# Substitutions in a minibinder modelled against shikimate kinase

The target is shikimate kinase from Eubacteriales: MEKELIFVTGYFGAPIKKTAEDIANKKNYDLISLDDEIKKSDGRSVIRICMIMGEHEYRNKEYELLLKLTTDIPKCDSDKKGIVIYCGDGVLHDEMSKNIIEKYSVIIAGADMTAEELWSKAKNIKDSTHAFMYFGDEETKRRSFDDLYYRQHTLYTSLNLRL

The starting binder has 71 residues: RELSKEEYIESFKENLENLLKAMAETFEKLVEALEAEDGGEEAAEAAAKLIDLMDMLPEMFREFYKYMFLQ

Folding the sequences together gives this model.
Amino acid sequence: MEKELIFVTGYFGAPIKKTAEDIANKKNYDLISLDDEIKKSDGRSVIRICMIMGEHEYRNKEYELLLKLTTDIPKCDSDKKGIVIYCGDGVLHDEMSKNIIEKYSVIIAGADMTAEELWSKAKNIKDSTHAFMYFGDEETKRRSFDDLYYRQHTLYTSLNLRL
Amino acid sequence: RELSKEEYIESFKENLENLLKAMAETFEKLVEALEAEDGGEEAAEAAAKLIDLMDMLPEMFREFYKYMFLQ
Repeated sequence: MEKELIFVTGYFGAPIKKTAEDIANKKNYDLISLDDEIKKSDGRSVIRICMIMGEHEYRNKEYELLLKLTTDIPKCDSDKKGIVIYCGDGVLHDEMSKNIIEKYSVIIAGADMTAEELWSKAKNIKDSTHAFMYFGDEETKRRSFDDLYYRQHTLYTSLNLRL
Repeated sequence: RELSKEEYIESFKENLENLLKAMAETFEKLVEALEAEDGGEEAAEAAAKLIDLMDMLPEMFREFYKYMFLQ
């Protein structure tokens, strides 16, 4: 019997982890953090991987792990009927990762939040794939954040989450 | 998902530029904090961040060498 997979991602600044935890608790499902699994395998933080190797390599690492998790659906020691996998806000920016995730249930955290609410949270994130967070004044960072928000909004509102 | 050498060089340039910008800005914050009357905690934080950023440079160039010259 195949386990149910539920993916959680969302807007930069959204409560992705909390949303995934709430779903996993409600359904009594296992919980996996994609970023945490990458850090365990690589040994570096997200910011170090992105600065040293580039964001494209981080997106490749996300894709490779997603492929592994969905091809070899985990042989966990748990009798639980499903797994919630939560991902960073950028995971759907890669087309190959998006193609994998779209085959499953996908929850978008932060869809009910304004850009201002998301920025108030995002500006405190210290370990991010988004290079614009590491330099420039707050006005320049906010402009880059707004660009990201509108790209994510377009992506998430056009996303076909159900058949 | 392998980049061409041309694509890789462009990505490396962007990554290095971003790191250098982050280092320069962090250094400016360090100097400002050192000049402030009560900036000692801010100076220590900026110095630690600058060290962490600088520590990435050798690893970046090792990865560049591997990609460009090792098969």

The site centres on a helical stretch of the target where hydrophobic M51, I52 and M53 sit beside basic R44 and R48. The binder covers it with helix 2, using M56, M60 and several acidic side chains. Binder helix 1 meets a target loop at F135 and G136, while the binder's N-terminal loop reaches target H56, N60, Y63, D94 and M96.

All structures and binding effects described here are inferred by computation, and none has been observed experimentally. Each mutant is made from, and compared with, the best design so far, called the template.

## 1. D52E and D55S

Both positions are on binder helix 2, where D52 grazes target R48 and D55 forms a salt bridge with it. The pair is favored by the calculation and becomes the template. E52 brushes target I47 and R48, and S55 hydrogen-bonds to R48. A neutral hydroxyl appears to be an adequate partner for this arginine, although the gain cannot be assigned to either substitution alone.

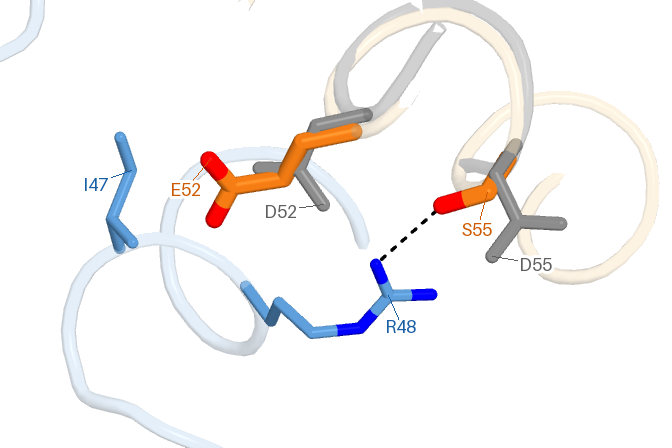
D52E and D55S beside target I47 and R48, with old side chains in gray, new ones in orange and target residues in blue. Throughout, dashed lines are the polar contacts of just the one model drawn; a bond that most other predictions lack is treated as absent in the text.

## 2. L19I

L19, on binder helix 1, rests against target M51. With isoleucine here, predicted affinity falls, so leucine stays. I19 still meets M51, and binder S55 even adds a backbone hydrogen bond to target R48, so the contacts do not explain the loss. A β-branched side chain may suit this helix less well.

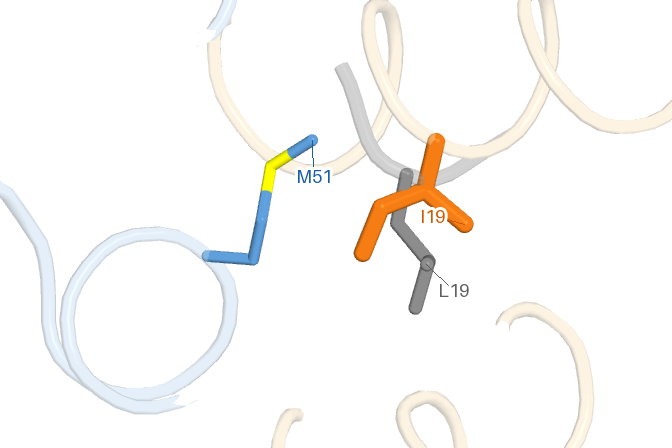
L19I with target M51.

## 3. L3N, N15I and K21V

In the binder's N-terminal loop, L3 lies against target H56. On helix 1, N15 skims target residues C50 through G54, and K21 leans on target F135. The mutant scores far below the template.

I15 settles on target M51, but N3 and V21 have no lasting partners and the pose shifts. Binder E25 loses target F135 and G136, and binder M56 loses target R48. The cost probably reflects this widespread loosening, which a new hydrophobic contact does not repay.

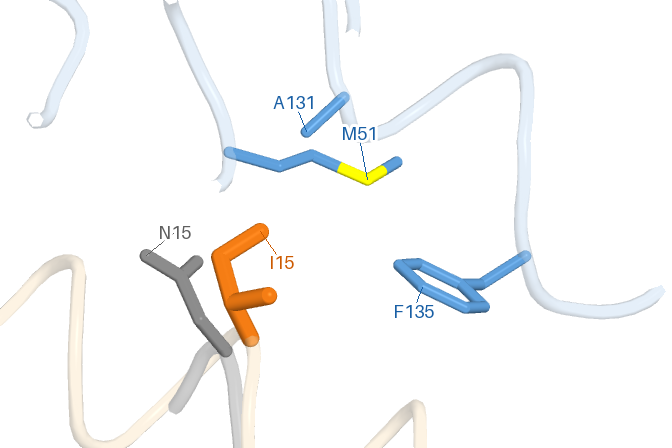
N15I with target M51, A131 and F135, the old binder superposed on the new pose.

## 4. L3A and S55Y

Binder L3 contacts target H56, and binder S55 hydrogen-bonds to target R48. The predicted effect of replacing both is negative. Neither A3 nor Y55 engages the target consistently, though binder L53 now reaches target M51. Alanine is probably too short for the histidine, and tyrosine too long to put its hydroxyl where serine did.

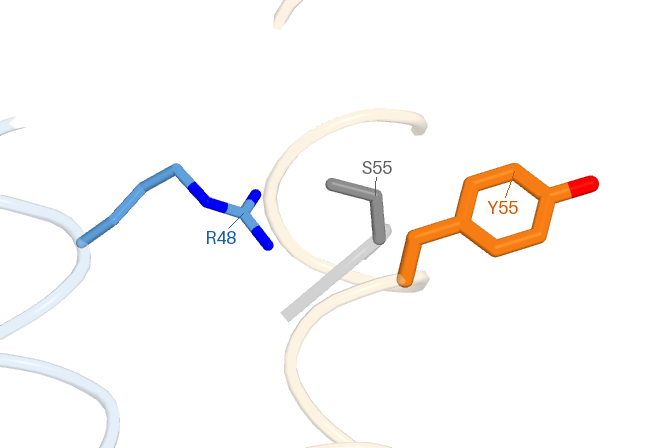
S55Y with target R48.

## 5. E25I, M56Q and M60D

E25, on binder helix 1, touches target F135 and hydrogen-bonds to the backbone of G136. On helix 2, M56 spans target R48, M51 and I52, and binder M60 also meets I52. This combination is strongly disfavored by the calculation, and the binder can no longer be placed reliably. Putting polar groups over the hydrophobic patch is a plausible cause, but E25I may contribute.

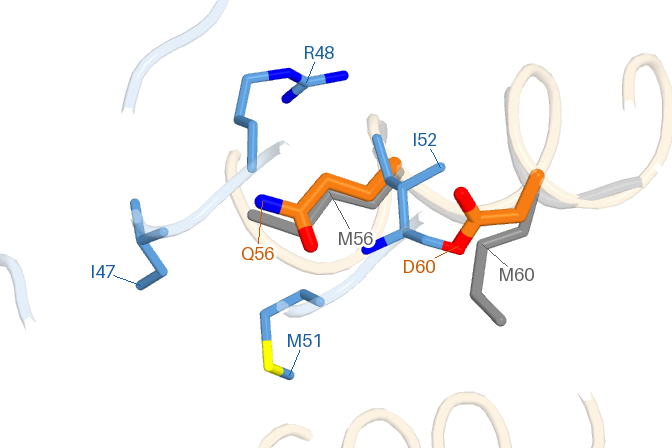
M56Q and M60D with target I47, R48, M51 and I52, the mutant superposed on the template's pose.

## 6. E59D and M60F

On binder helix 2, E59 forms salt bridges with target R44 and R48, and both E59 and M60 lie against target I52. The mutant is a poorer predicted binder than the template. F60 keeps the I52 contact, whereas D59 retains only the bridge to R48. Aspartate has the same charge but is a methylene shorter, so lost reach is a likely reason; a cost from the bulkier ring is also possible.

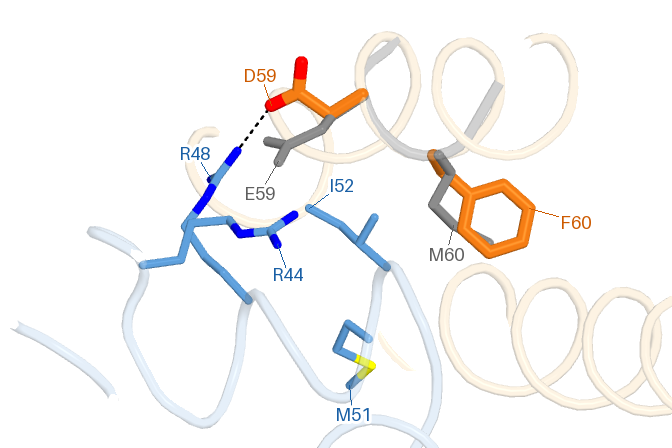
E59D and M60F with target R44, R48, M51 and I52.

## 7. N15K

Binder N15 makes only glancing contact with the target from C50 to G54. On changing it to lysine, predicted affinity falls sharply. The pose shifts, with K15 forming a salt bridge to target D94 and meeting target Y63 through packing and a backbone hydrogen bond. These contacts look attractive, but they belong to a displaced binder. Perhaps the long, charged side chain cannot be accommodated where asparagine sits.

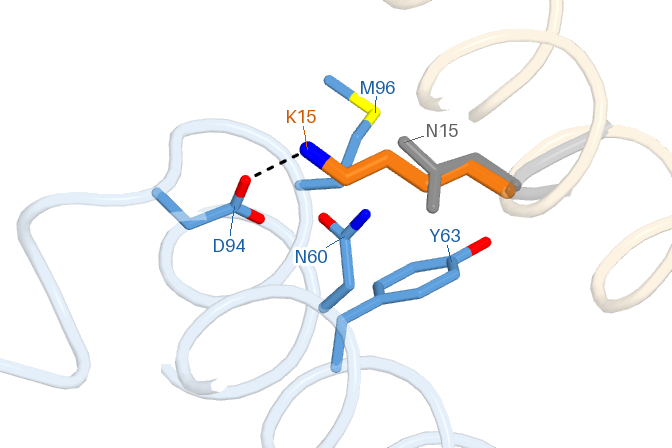
N15K with target N60, Y63, D94 and M96, the old binder superposed on the new pose.

## 8. E25S

Binder E25 lies against target F135 and hydrogen-bonds to the G136 backbone. The serine mutant scores above the template and replaces it. S25 keeps the F135 contact without that hydrogen bond, while binder S55 gains a backbone hydrogen bond to target R48. The S55 bond also appeared in disfavored mutants, so it is unlikely to be the whole explanation. Holding a carboxylate beside an aromatic ring may have cost more in desolvation than its hydrogen bond returned.

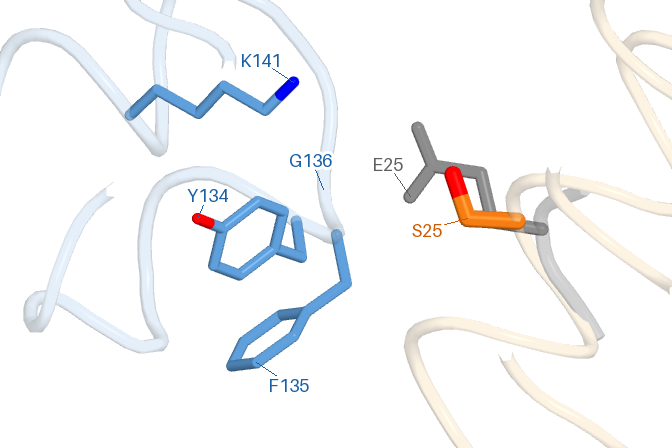
E25S with target Y134, F135, G136 and K141.

## 9. R1I, S11L and N18E

In the current template, binder R1 hydrogen-bonds to target N60, pairs with D94 and touches M96. On helix 1, S11 grazes target M53, and N18 rests on target A131 and F135. The predicted effect is strongly negative.

I1 has no persistent contact, L11 reaches target H56, and E18 keeps F135 but loses A131. Removal of the arginine's polar interactions is a likely cause, since isoleucine can reproduce none of them, but its share is not isolated.

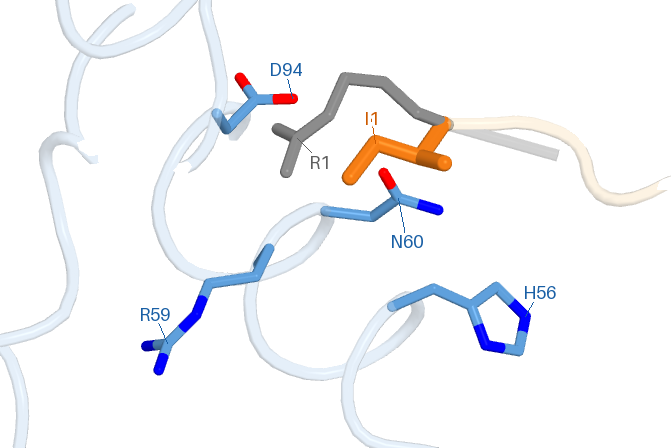
R1I with target H56, R59, N60 and D94, the old binder superposed on the new pose.

## 10. E32A and A47L

Neither E32 on binder helix 1 nor A47 on helix 2 is in regular contact with the target. Predicted affinity is essentially unchanged, and the template is kept. The new side chains also stay clear of the interface, which presumably explains the indifference.

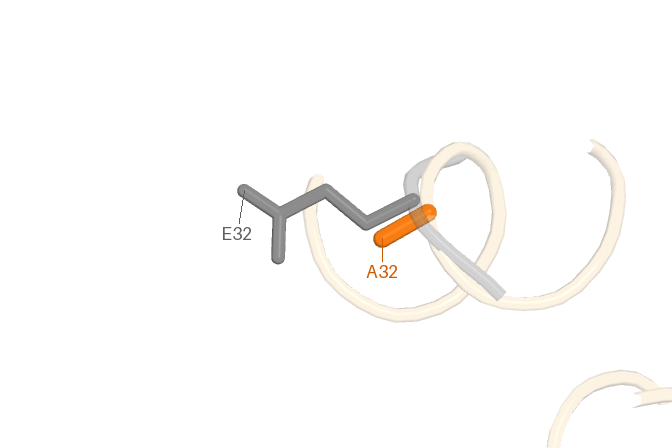
E32A, with no target residue near enough to draw.

## 11. N15T, L19P and E59R

Binder N15 skims target C50 through G54, and binder L19 contacts target M51. Binder E59 bridges target R44 and R48 while touching I52. The mutant is a much poorer predicted binder, with no dependable pose from which to read contacts. Chemistry suggests two causes: proline can disrupt helix 1, and arginine at position 59 would face positive charges that glutamate used to complement.

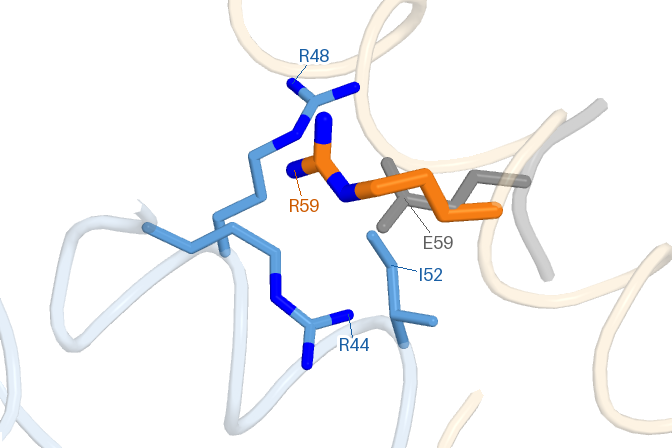
E59R with target R44, R48 and I52, the mutant superposed on the template's pose.

## 12. E2K, S11Q and K49F

E2, in the binder's N-terminal loop, has no regular partner. S11 on helix 1 just reaches target M53, and K49 on helix 2 just reaches target I47. Predicted affinity rises, and all three substitutions enter the template.

F49 lies against target I47 and Y134, an aliphatic and aromatic surface well suited to a phenyl ring. Q11 brushes target M53, G54 and H56, binder N15 gains a hydrogen bond to the M53 backbone, and K2 remains free. Both the ring and the new hydrogen bond could contribute.

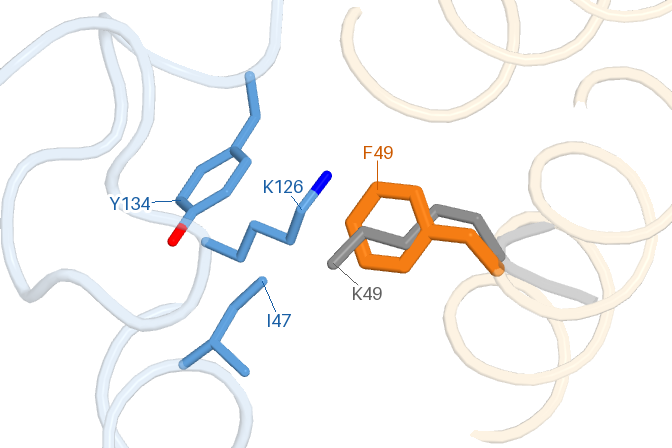
K49F with target I47, K126 and Y134.

## 13. F27Y

F27, on binder helix 1, makes no sustained contact with the target. The mutant scores about level with the template and is not carried forward. Y27 makes none either, so the added hydroxyl seems to have nothing to offer the interface.

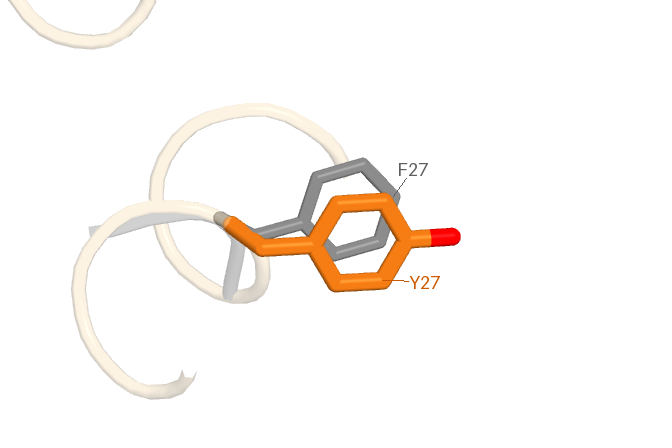
F27Y, with no target residue within drawing distance.

## 14. L3V and A22D

Binder L3 touches target H56, and A22 on helix 1 sits against target Y134. The calculation strongly disfavors this pair. V3 loses H56; D22 stays against Y134, but binder S25 loses target F135 and binder S55 loses its backbone hydrogen bond to target R48. A carboxylate pressed against the aromatic ring may be costly, compounded by the shorter side chain in the loop.

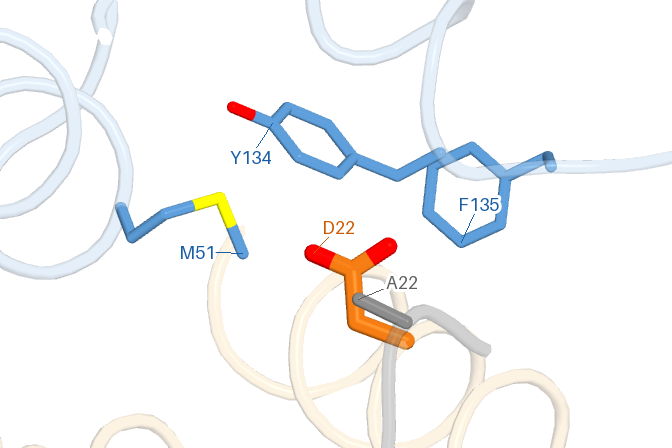
A22D with target M51, Y134 and F135.

## 15. Q11M and F49Y

Binder Q11 lightly contacts target M53, G54 and H56, while binder F49 is seated on target I47 and Y134. The mutant scores below the template. M11 makes fuller contact with M53 and H56, but Y49 only grazes its partners, and binder N15 loses its hydrogen bond to target M53. The extra packing at position 11 apparently fails to offset these losses.

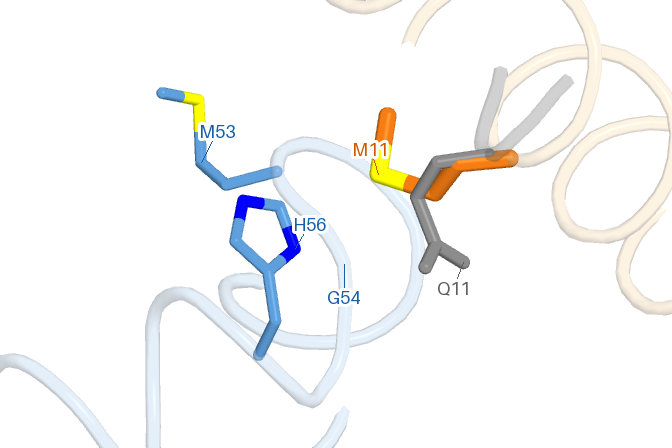
Q11M with target M53, G54 and H56.

## 16. R1Q, F49H and M56I

Binder R1 engages target N60 and D94. On helix 2, F49 covers target I47 and Y134, and M56 covers target R48, M51 and I52. With all three replaced, predicted affinity falls steeply.

I56 keeps the methionine's partners, but Q1 merely brushes N60 and H49 merely brushes I47. The hydrogen bond from binder N15 to target M53 also goes. The contacts point toward the lost salt bridge and aromatic packing, without clearing M56I of blame.

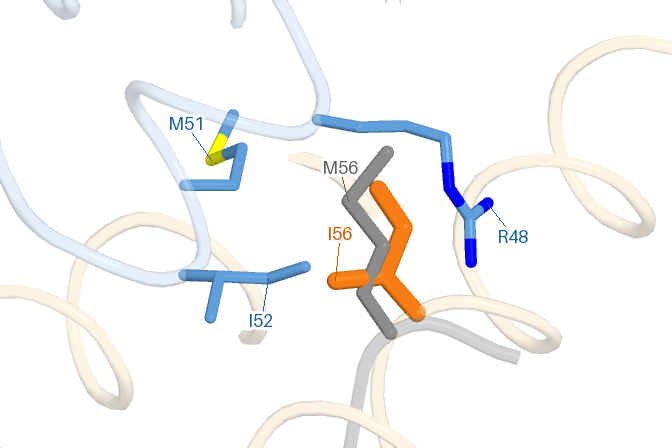
M56I with target R48, M51 and I52.

## 17. M60A

M60, on binder helix 2, rests on target I52. The predicted effect of trimming it to alanine is about neutral, and the template keeps methionine. A60 still contacts I52, suggesting that the far end of the side chain adds little. The earlier losses involving M60D and M60F therefore probably arose from the incoming residues or their companion substitutions.

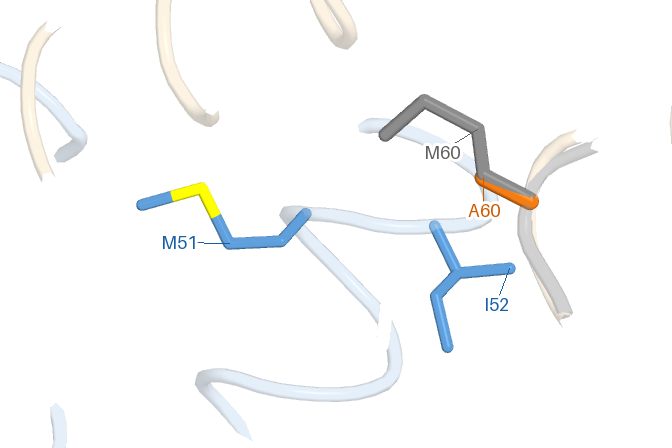
M60A with target M51 and I52.

## 18. E17S and L20T

E17 and L20 lie on binder helix 1 without stable target contacts. The calculation has no real preference between mutant and template, so the template stands. S17 and T20 likewise remain off the interface, the probable reason they are tolerated.

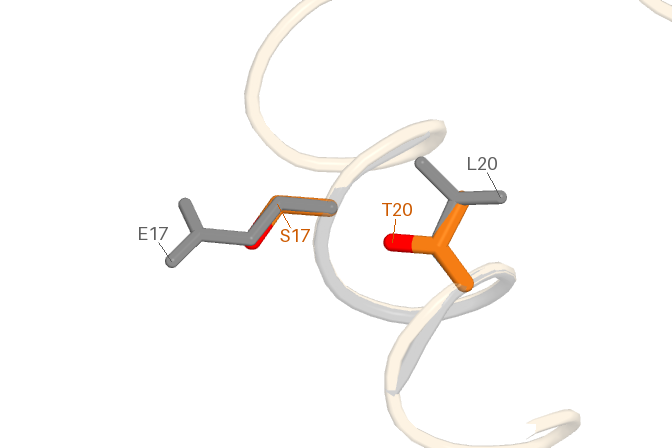
E17S and L20T, with no target residue close enough to show.

## 19. L3Y, A22K and S25P

Binder L3, A22 and S25 contact target H56, Y134 and F135, respectively. This mutant scores far below the template and is set aside.

Several changes look helpful. Y3 keeps H56, binder R1 adds a backbone hydrogen bond to it, and K22 meets target M51 and Y134, hydrogen-bonding to the latter's backbone. Binder K29 is also no longer close to the like charge of target K141. However, P25 loses F135, binder N18 loses target A131, and binder F49 loses Y134. Proline may distort helix 1 and unseat this side of the interface, though the larger residue at position 22 could also be responsible.

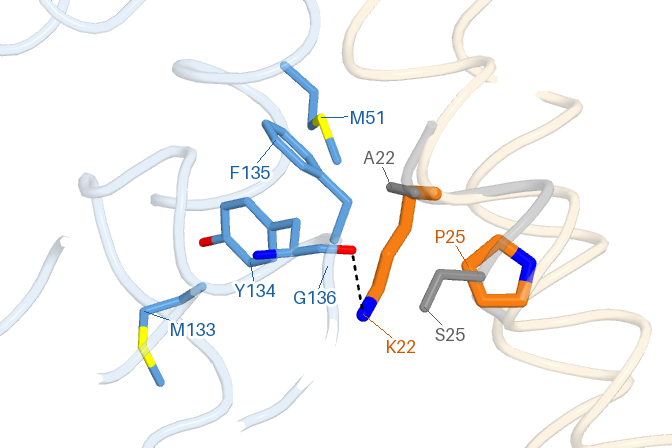
A22K and S25P with target M51, M133, Y134, F135 and G136.

## The final design and what the target wants

The best design is mutant 12, a far better predicted binder than the start, with a confidently modelled interface. It carries E2K, S11Q, E25S, K49F, D52E and D55S.

Its sequence is: RKLSKEEYIEQFKENLENLLKAMASTFEKLVEALEAEDGGEEAAEAAAFLIELMSMLPEMFREFYKYMFLQ

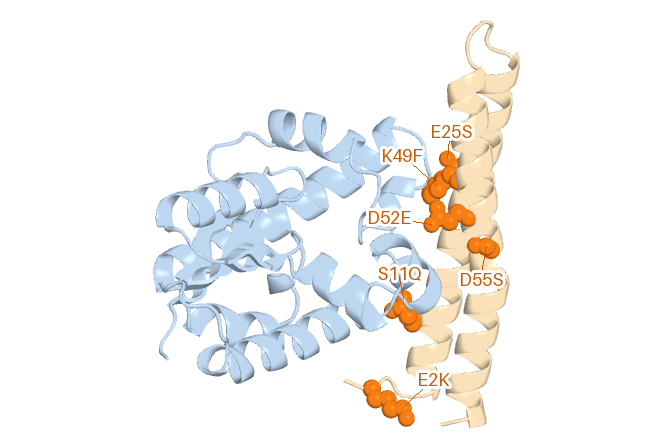
The whole final complex, with the target in pale blue, the binder in pale orange and side chains that differ from the start as orange spheres.

On binder helix 2, the predictions favor hydrophobic cover bordered by partners for the target's arginines. M56 lies over target M51 and I52, and F49 over target I47 and Y134; mutants carrying tyrosine or histidine at 49 loosen that contact. Glutamate at 59 reaches both target R44 and R48, while serine suffices at 55. Position 60 can be as small as alanine.

On helix 1, they favor N18, K21 and the small A22 and S25 against the target's A131, Y134 and F135 surface. Leucine is preferred to isoleucine at 19, and asparagine is strongly preferred to lysine at 15, beside the target M53 backbone. In the binder's loop, they favor R1 for target N60 and D94, and L3 for target H56, although both were only changed alongside other positions.

The calculations argue against mutants that put proline in helix 1, polar residues over the hydrophobic patch, charge at position 22 or positive charge opposite the arginines. Substitutions confined to positions off the interface make little predicted difference, and a new contact tends not to pay when established ones are lost in making it.